# Fitting a minibinder to a HicB-like antitoxin

How can a small protein cover exposed hydrophobic side chains while also satisfying the acidic groups around them? That is the problem posed by this site on a HicB-like antitoxin domain-containing protein from Cyanobacteriota, where leucines, a valine and a tryptophan lie among glutamates and aspartates. All structures and binding outcomes described here are computed rather than measured.

Target sequence: MQNIKTKRESLDYYLNLPYPITLYPEPEGGYVAEIKDLSGCLTQGETIEEIMENIADAKRLWIETAYELGDEIPLPSTVSK

Starting binder, 77 residues: DDEEKEEIKKLFDEIVEEIERLMEENGIDDEELKKQIERFKKYFARQEDLEVFRKIYKNAKNLFKLLKKKIKKKKKQ

A model of the two together, with the target as the first chain:
């Protein structure tokens, strides 16, 4: 029996989960995005291409940070069963 | 290298100070933004990897730009 304690899932497991992204078009132009299931995962961009890149980067950083600090990573609301 | 790490640390500290100052000056009480800044500070303090410093700093710059958008919206009201 191997040491299987501490982390039940790999970093890649979380990075591939289907976290919903919420986009907010801004009246002055550009976008704000958040991942509501990952508290504090926020970013902005000026174009659709930029905001999708930035929210992907923000998600990766959020999850990597929690993983390295040993914090619990919430499952996405789409997977709650 | 050490020189680039020190430069990024300085830039990160400066942008965090500016974010916090702008929030205070403009009466912006955004809990999600505050939480994310505190997470960046904690993670930055525990890192030695230059690529991780760069990722955190890039994301902090995006939060600064997000804050500027919030300030603009508040001033138009």
């Amino acid at each position: 029996m191997q040491n299987i304690k501490t982390k039940r899932e790999s970093l890649d497991y979380y990075l591939n989960l289907p976290y919903p992204i919420t986009l907010y078009p801004e009246p002055e132009g550009g976008y704000v995005a958040e991942i509501k299931d990952l508290s504090g995962c926020l970013t902005q961009g000026e174009t659709i291409e930029e905001i999708m890149e930035n929210i992907a980067d923000a998600k990766r950083l959020w999850i990597e940070t929690a993983y390295e600090l040993g914090d619990e990573i919430p499952l996405p609301s789409t997977v709650s069963k | 290298d050490d020189e680039e790490k020190e430069e990024i640390k300085k830039l990160f500290d400066e942008i965090v100070e500016e974010i916090e100052r702008l929030m205070e000056e403009n009466g912006i009480d955004d809990e999600e933004l505050k939480k994310q800044i505190e997470r960046f500070k904690k993670y930055f303090a525990r890192q030695e990897d230059l690529e991780v410093f760069r990722k955190i700093y890039k994301n902090a710059k995006n939060l600064f730009k997000l804050l500027k958008k919030k300030i603009k919206k508040k001033k138009k009201q």

The binder's helix 2 lies along the target's helical surface from L61 to L69 and reaches the loop at S39 and G40. Its helix 3 crosses target strand residues V32, L42, T43 and Q44.

Each trial mutates the baseline, meaning the best binder so far. Mutations carry forward only when the variant comes out ahead in the prediction.

## Trial 1

What does R39V+Y43F+R46W do in binder helix 2?

Prediction: Computed binding goes down sharply. In the baseline, binder R39 forms a salt bridge with target D71, binder Y43 rests against target L61, T65 and E68, and binder R46 meets target L69. Removing positive charges and a hydroxyl plausibly suits this acidic surface poorly, but the variant cannot be placed reliably, so its contacts are unknown.

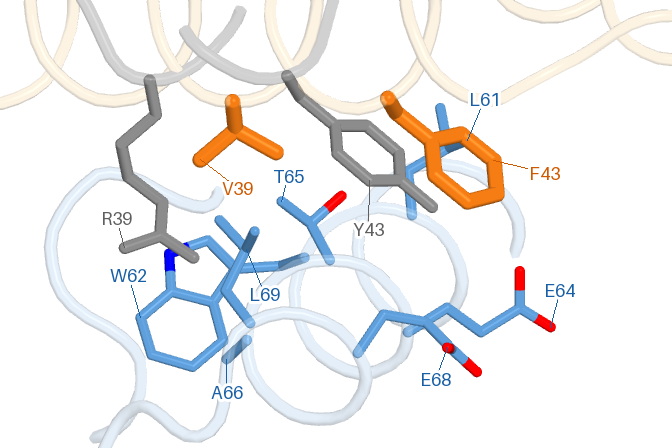
Y43F and R39V near target L61, W62 and T65, with old side chains gray, new ones orange and target residues blue. Dashes in these pictures mark polar contacts in a single prediction; only those that persist from model to model count as bonds in the text.

## Trial 2

How does F40Y+K58Y+N62H, spanning helices 2 and 3, fare?

Prediction: It is expected to hurt. Binder Y40 still meets target L61, and binder H62 keeps the hydrogen bond to target Q44 while adding one to N54. Binder position 58 trades its salt bridge with target D57 for a hydrogen bond to N54. The new bonds may not repay the cost of accommodating larger polar rings.

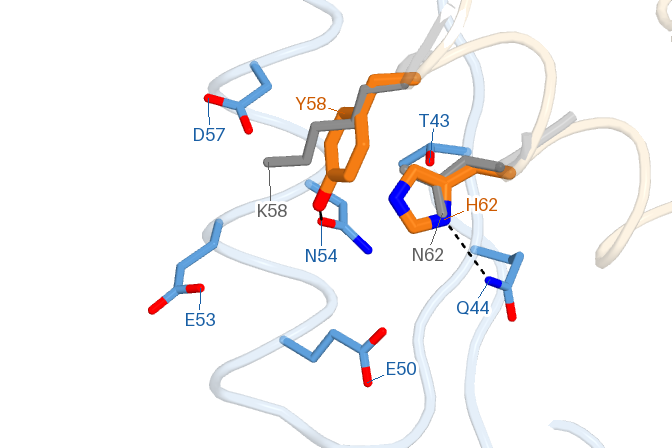
N62H and K58Y beside target Q44, N54 and D57.

## Trial 3

What follows from K65H+K69H in helix 3?

Prediction: Predicted binding is greatly reduced. Both lysines lie against target Q44, and binder K69 pairs with target E46. Histidine is shorter and mostly neutral, so it may lack the reach and charge for this surface. No dependable model of the complex emerges to check that idea.

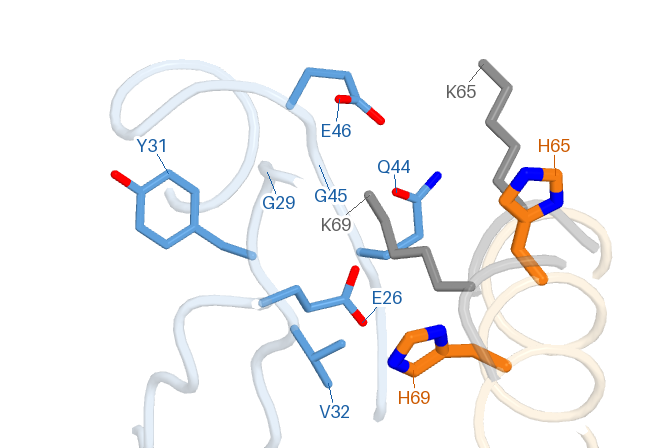
K69H and K65H near target V32, Q44 and E46.

## Trial 4

How does the complex respond to E32H+R39Y+Y43S in helix 2?

Prediction: These mutations are predicted to destabilize it severely. Binder H32 retains a hydrogen bond to target S39, while binder Y39 replaces the salt bridge to target D71 with a hydrogen bond. Binder S43 only grazes target L61 and T65, which tyrosine covers, and binder K69 loses its pairing with target E46. Lost coverage and lost charge pairs could both contribute.

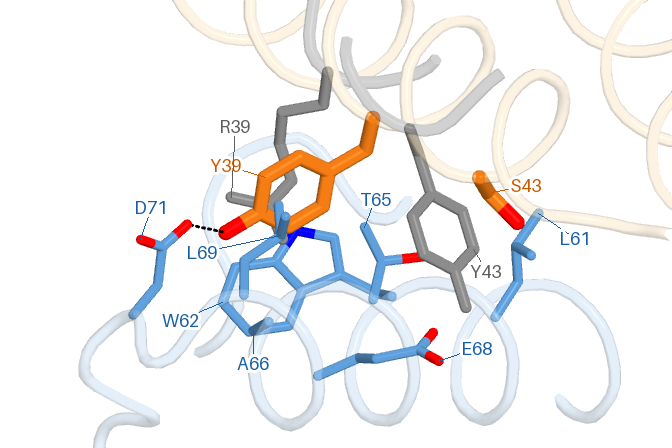
R39Y and Y43S with target L61, W62, T65 and D71.

## Trial 5

What happens with F40I+L66A+K72A, across helices 2 and 3?

Prediction: Computed binding goes up, and this becomes the baseline. Binder position 40 leaves target L61 and just brushes T65. Binder A66 stays against target L42, T43 and Q44 but loses V32, while binder position 72 has no lasting contact either way. Binder E32 and Q36 give up hydrogen bonds to the target's S39–G40 loop, and Q36 gains one to target W62. Smaller side chains may let the helices settle differently, though no single mutation can be credited.

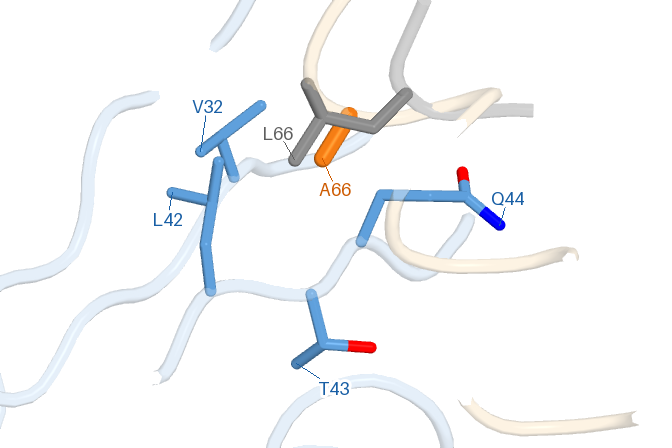
L66A facing target V32, L42, T43 and Q44.

## Trial 6

Where does E32R+I40T+N62G, in helices 2 and 3, leave the design?

Prediction: It comes out far behind in the prediction. Contacts at binder positions 32 and 40 hardly change, but glycine at 62 loses the hydrogen bond to target Q44. Salt bridges from binder R46 and K69 to target E68 and E46 also disappear. Glycine's flexibility may additionally loosen helix 3.

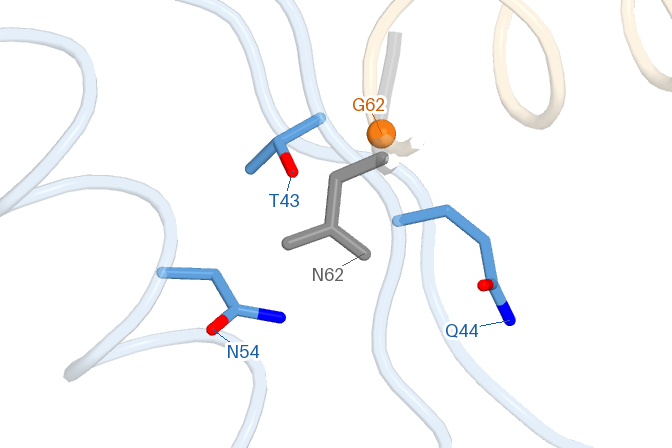
N62G near target T43, Q44 and N54.

## Trial 7

What is the effect of R39L+N62T+K65Y on the same helices?

Prediction: Modelled binding falls steeply. The binder sits in a different arrangement: its residue 39 moves from target W62 and L69 to Q44 and N54, while its residues 62 and 65 leave target Q44 for W62 and L69. The original polar side chains may together help set the binder's orientation.

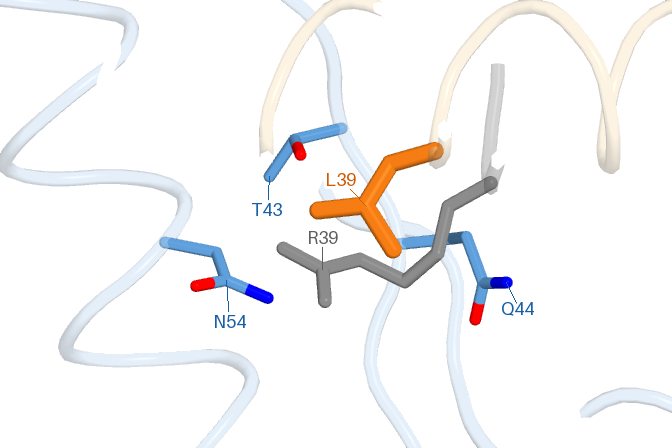
R39L near target T43, Q44 and N54, with the old binder laid onto the new pose.

## Trial 8

How does R39K+K58A+K69Y, in helices 2 and 3, compare with the baseline?

Prediction: Predicted binding is essentially unchanged. Binder K39 leaves target W62, keeps L69 and forms a salt bridge with D71, which R39 lacks in this baseline. Binder position 58 loses only faint contacts. Binder Y69 covers target E26, P27 and V32 without bridging to E46, and binder N62 loses its hydrogen bond to target Q44. Gains and losses may cancel.

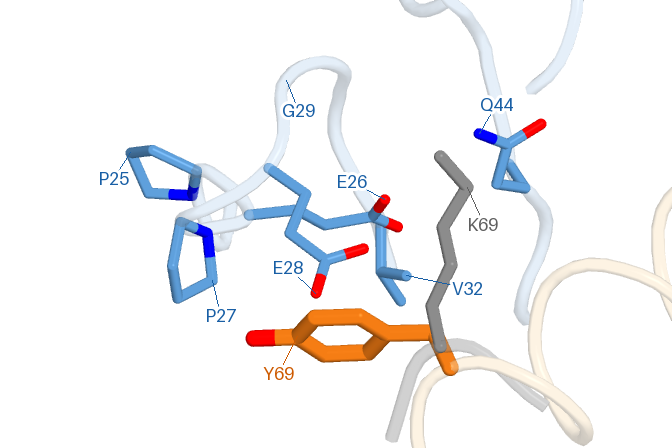
K69Y beside target E26, P27 and V32.

## Trial 9

What comes of R46H+K69Q, one mutation in each contacting helix?

Prediction: The pair is expected to hurt binding. Binder H46 loses arginine's contact with target L69 and its salt bridge to E68. Binder Q69 retains only target V32, giving up E26, G29, Q44 and the E46 salt bridge. Binder N62 also loses its hydrogen bond to target Q44. Shorter, largely neutral side chains seem a poorer match for these acidic edges.

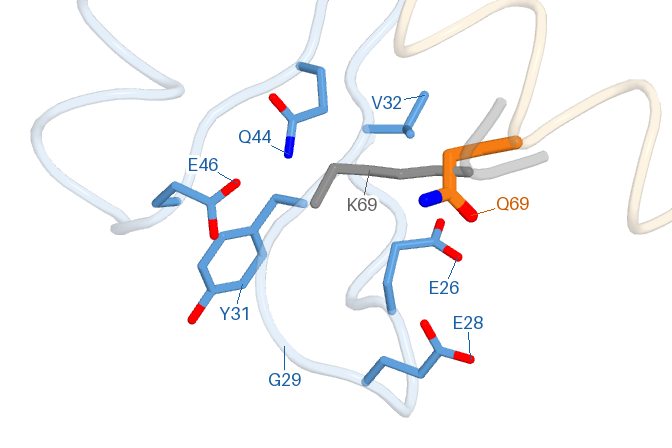
K69Q among target E26, V32, Q44 and E46.

## Trial 10

What does E32D+R39K change in helix 2?

Prediction: Predicted binding is improved, and both mutations join the baseline. Binder D32 touches target S39 as glutamate does. Binder K39 keeps target L69 and exchanges W62 contact for a salt bridge with D71, while binder K58 regains its bridge to target D57. Better charge pairing is a plausible cause, although R39K brings no net gain with different partners in trial 8.

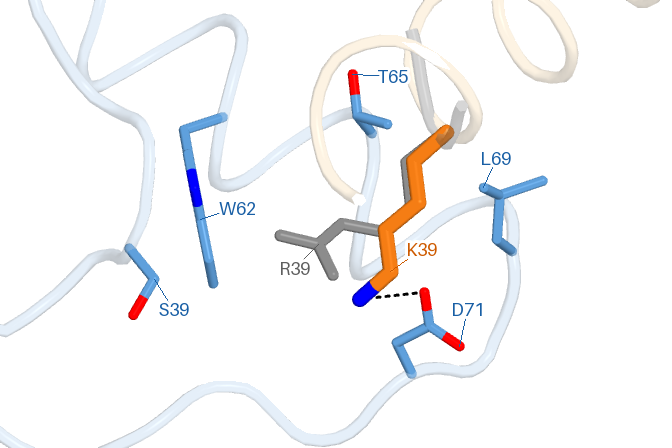
R39K near target W62, L69 and D71.

## Trial 11

How does helix 2 respond to L33N+K39Y+Y43T?

Prediction: Computed binding drops a long way. Binder N33 loses a marginal contact with target G40. Binder Y39 spreads across target W62, T65, A66 and L69 but turns the D71 salt bridge into a hydrogen bond. Binder T43 keeps target L61 and hydrogen-bonds to T65, yet loses E64 and E68. Binder Q36 also leaves target W62. A ring at 39 apparently cannot offset these losses.

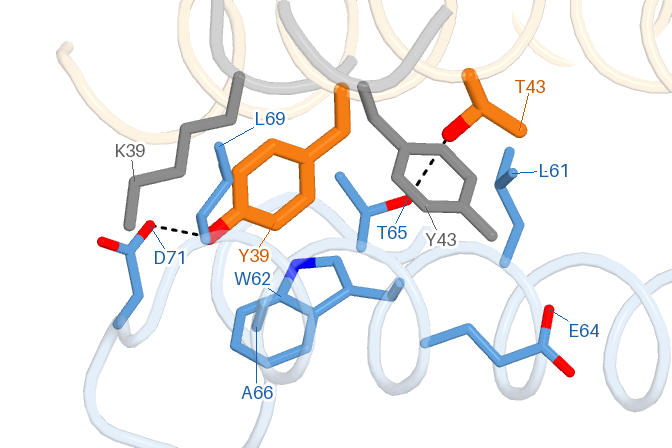
K39Y and Y43T with target L61, W62, T65 and D71.

## Trial 12

What results from D32S+Q36R in helix 2?

Prediction: The variant comes out about level in the prediction. Binder S32 gains a hydrogen bond to target S39. Binder R36 still lies against target G40 and W62 but lacks glutamine's hydrogen bond to W62, and binder R46 loses its bond to the backbone of target E68. This end of the interface appears to accept several polar arrangements.

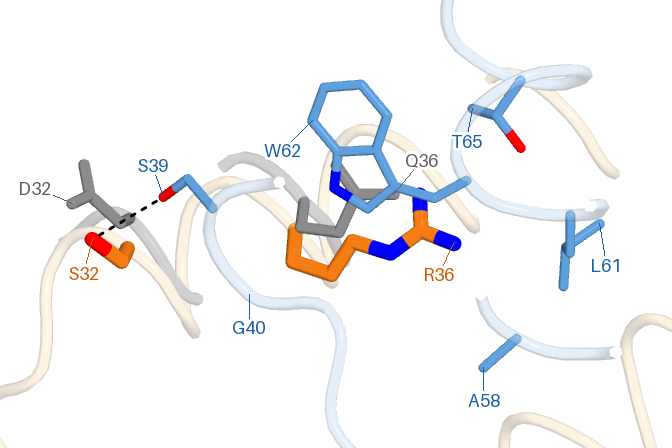
Q36R and D32S beside target S39, G40 and W62.

## Trial 13

What happens when helix 2 carries I40F+Y43F+R46W?

Prediction: The set is predicted to destabilize the complex strongly. Binder F40 regains target L61, and binder F43 keeps most of tyrosine's neighbors, apart from target E64. Binder W46 touches target L69 but loses arginine's salt bridge and backbone hydrogen bond with E68. Added hydrophobic surface seems a poor exchange for polar groups here, though reversing F40I may also matter.

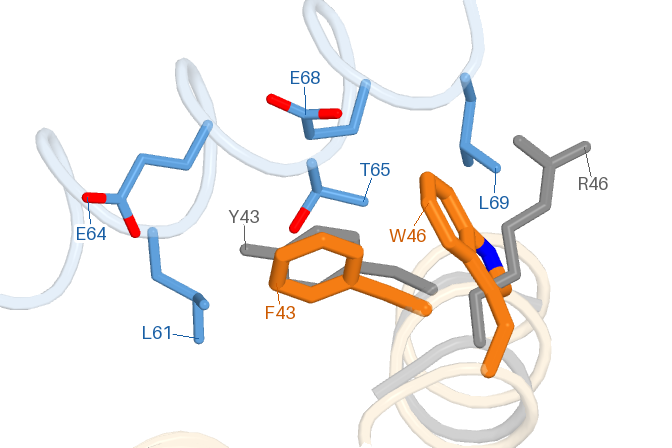
Y43F and R46W against target L61, E64, E68 and L69.

## Trial 14

What does K73I+K76Y do at the end of helix 3?

Prediction: Computed binding holds roughly steady. Binder I73 rests on target P27, where lysine only skims P25 and E26. Binder Y76 loses the salt bridge to target E28, and binder K58 loses its bridge to target D57. Such pairs may be worth little when water competes for them.

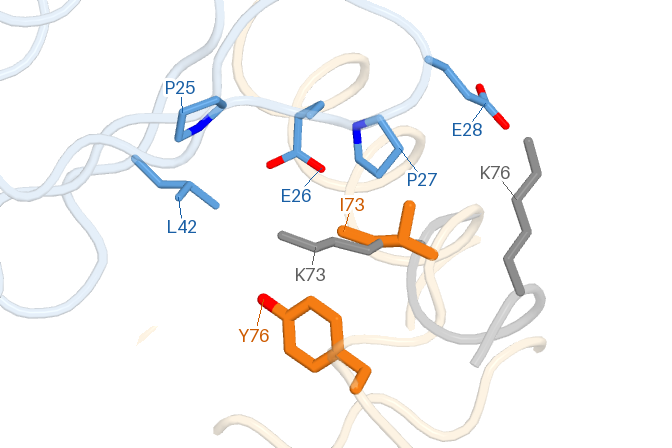
K73I and K76Y near target E26, P27 and E28.

## Trial 15

How does Y43S+N59Y+K65L, across helices 2 and 3, turn out?

Prediction: It is expected to hurt considerably. Binder S43 keeps target T65 but loses L61, E64 and E68. Binder Y59 retains target L61 and adds A58 and a hydrogen bond to the G40 backbone, while binder L65 stays against target Q44. Uncovering the target helix, perhaps along with losing lysine's charge, may outweigh those additions.

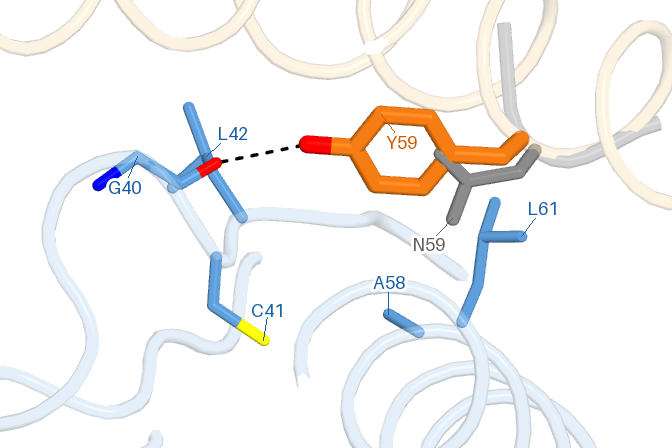
N59Y among target G40, A58 and L61.

## Trial 16

What is the effect of Q36M+I56M in helices 2 and 3?

Prediction: There is little change in predicted binding. Binder M36 keeps target G40 but loses W62, and binder M56 meets target L61 as isoleucine does. Binder I40 and L67 gain contacts with target L61 and L42 respectively, while binder K58 loses its salt bridge. New hydrophobic contact may balance the polar losses.

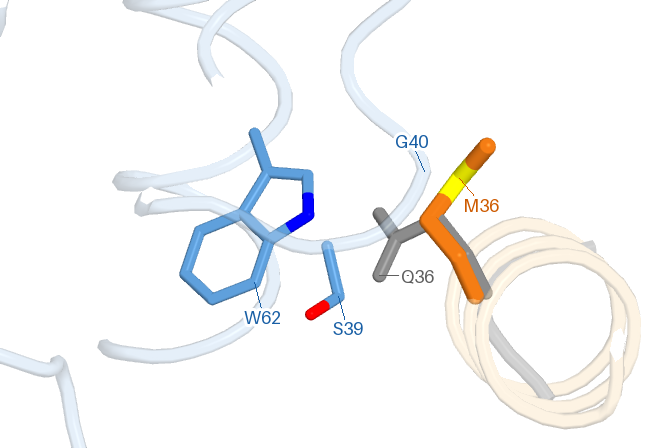
Q36M beside target S39, G40 and W62.

## Which design ranks highest?

The best design in the prediction carries E32D+R39K+F40I+L66A+K72A, from trials 5 and 10. It comes out ahead of the start, and its interface is modelled with confidence.

Its sequence: DDEEKEEIKKLFDEIVEEIERLMEENGIDDEDLKKQIEKIKKYFARQEDLEVFRKIYKNAKNLFKALKKKIAKKKKQ

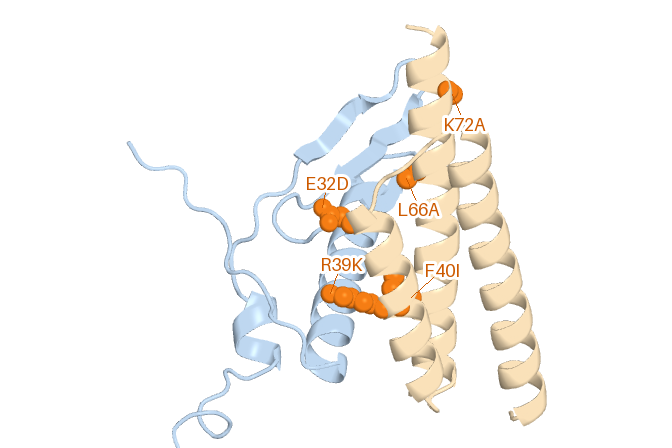
The whole final complex, with the target pale blue, the binder pale orange and side chains that differ from the start as orange spheres.

## What does this target want from a binder?

On helix 2, the predictions favor tyrosine at binder position 43, covering target L61, E64, T65 and E68. Every variant replacing it falls far behind, although each includes other mutations. Long, positive side chains flank it: binder K39 and R46 lie against target L69 and pair with target D71 and E68 respectively.

On helix 3, they favor asparagine at 62 and lysine at 65, both facing target Q44. Binder position 69 appears to need enough length to reach target E26 and V32, with lysine also pairing with target E46. Smaller hydrophobic residues at binder positions 40 and 66 are favored as a set with K72A. Binder positions 32, 36, 56, 58, 73 and 76 each accept some substitution.

The predictions disfavor combinations that shrink binder Y43, remove the positive charge at 39 or 46, or put histidines at 65 and 69. They favor covering the target's hydrophobic patches while keeping polar and positive groups within reach of its acidic edges.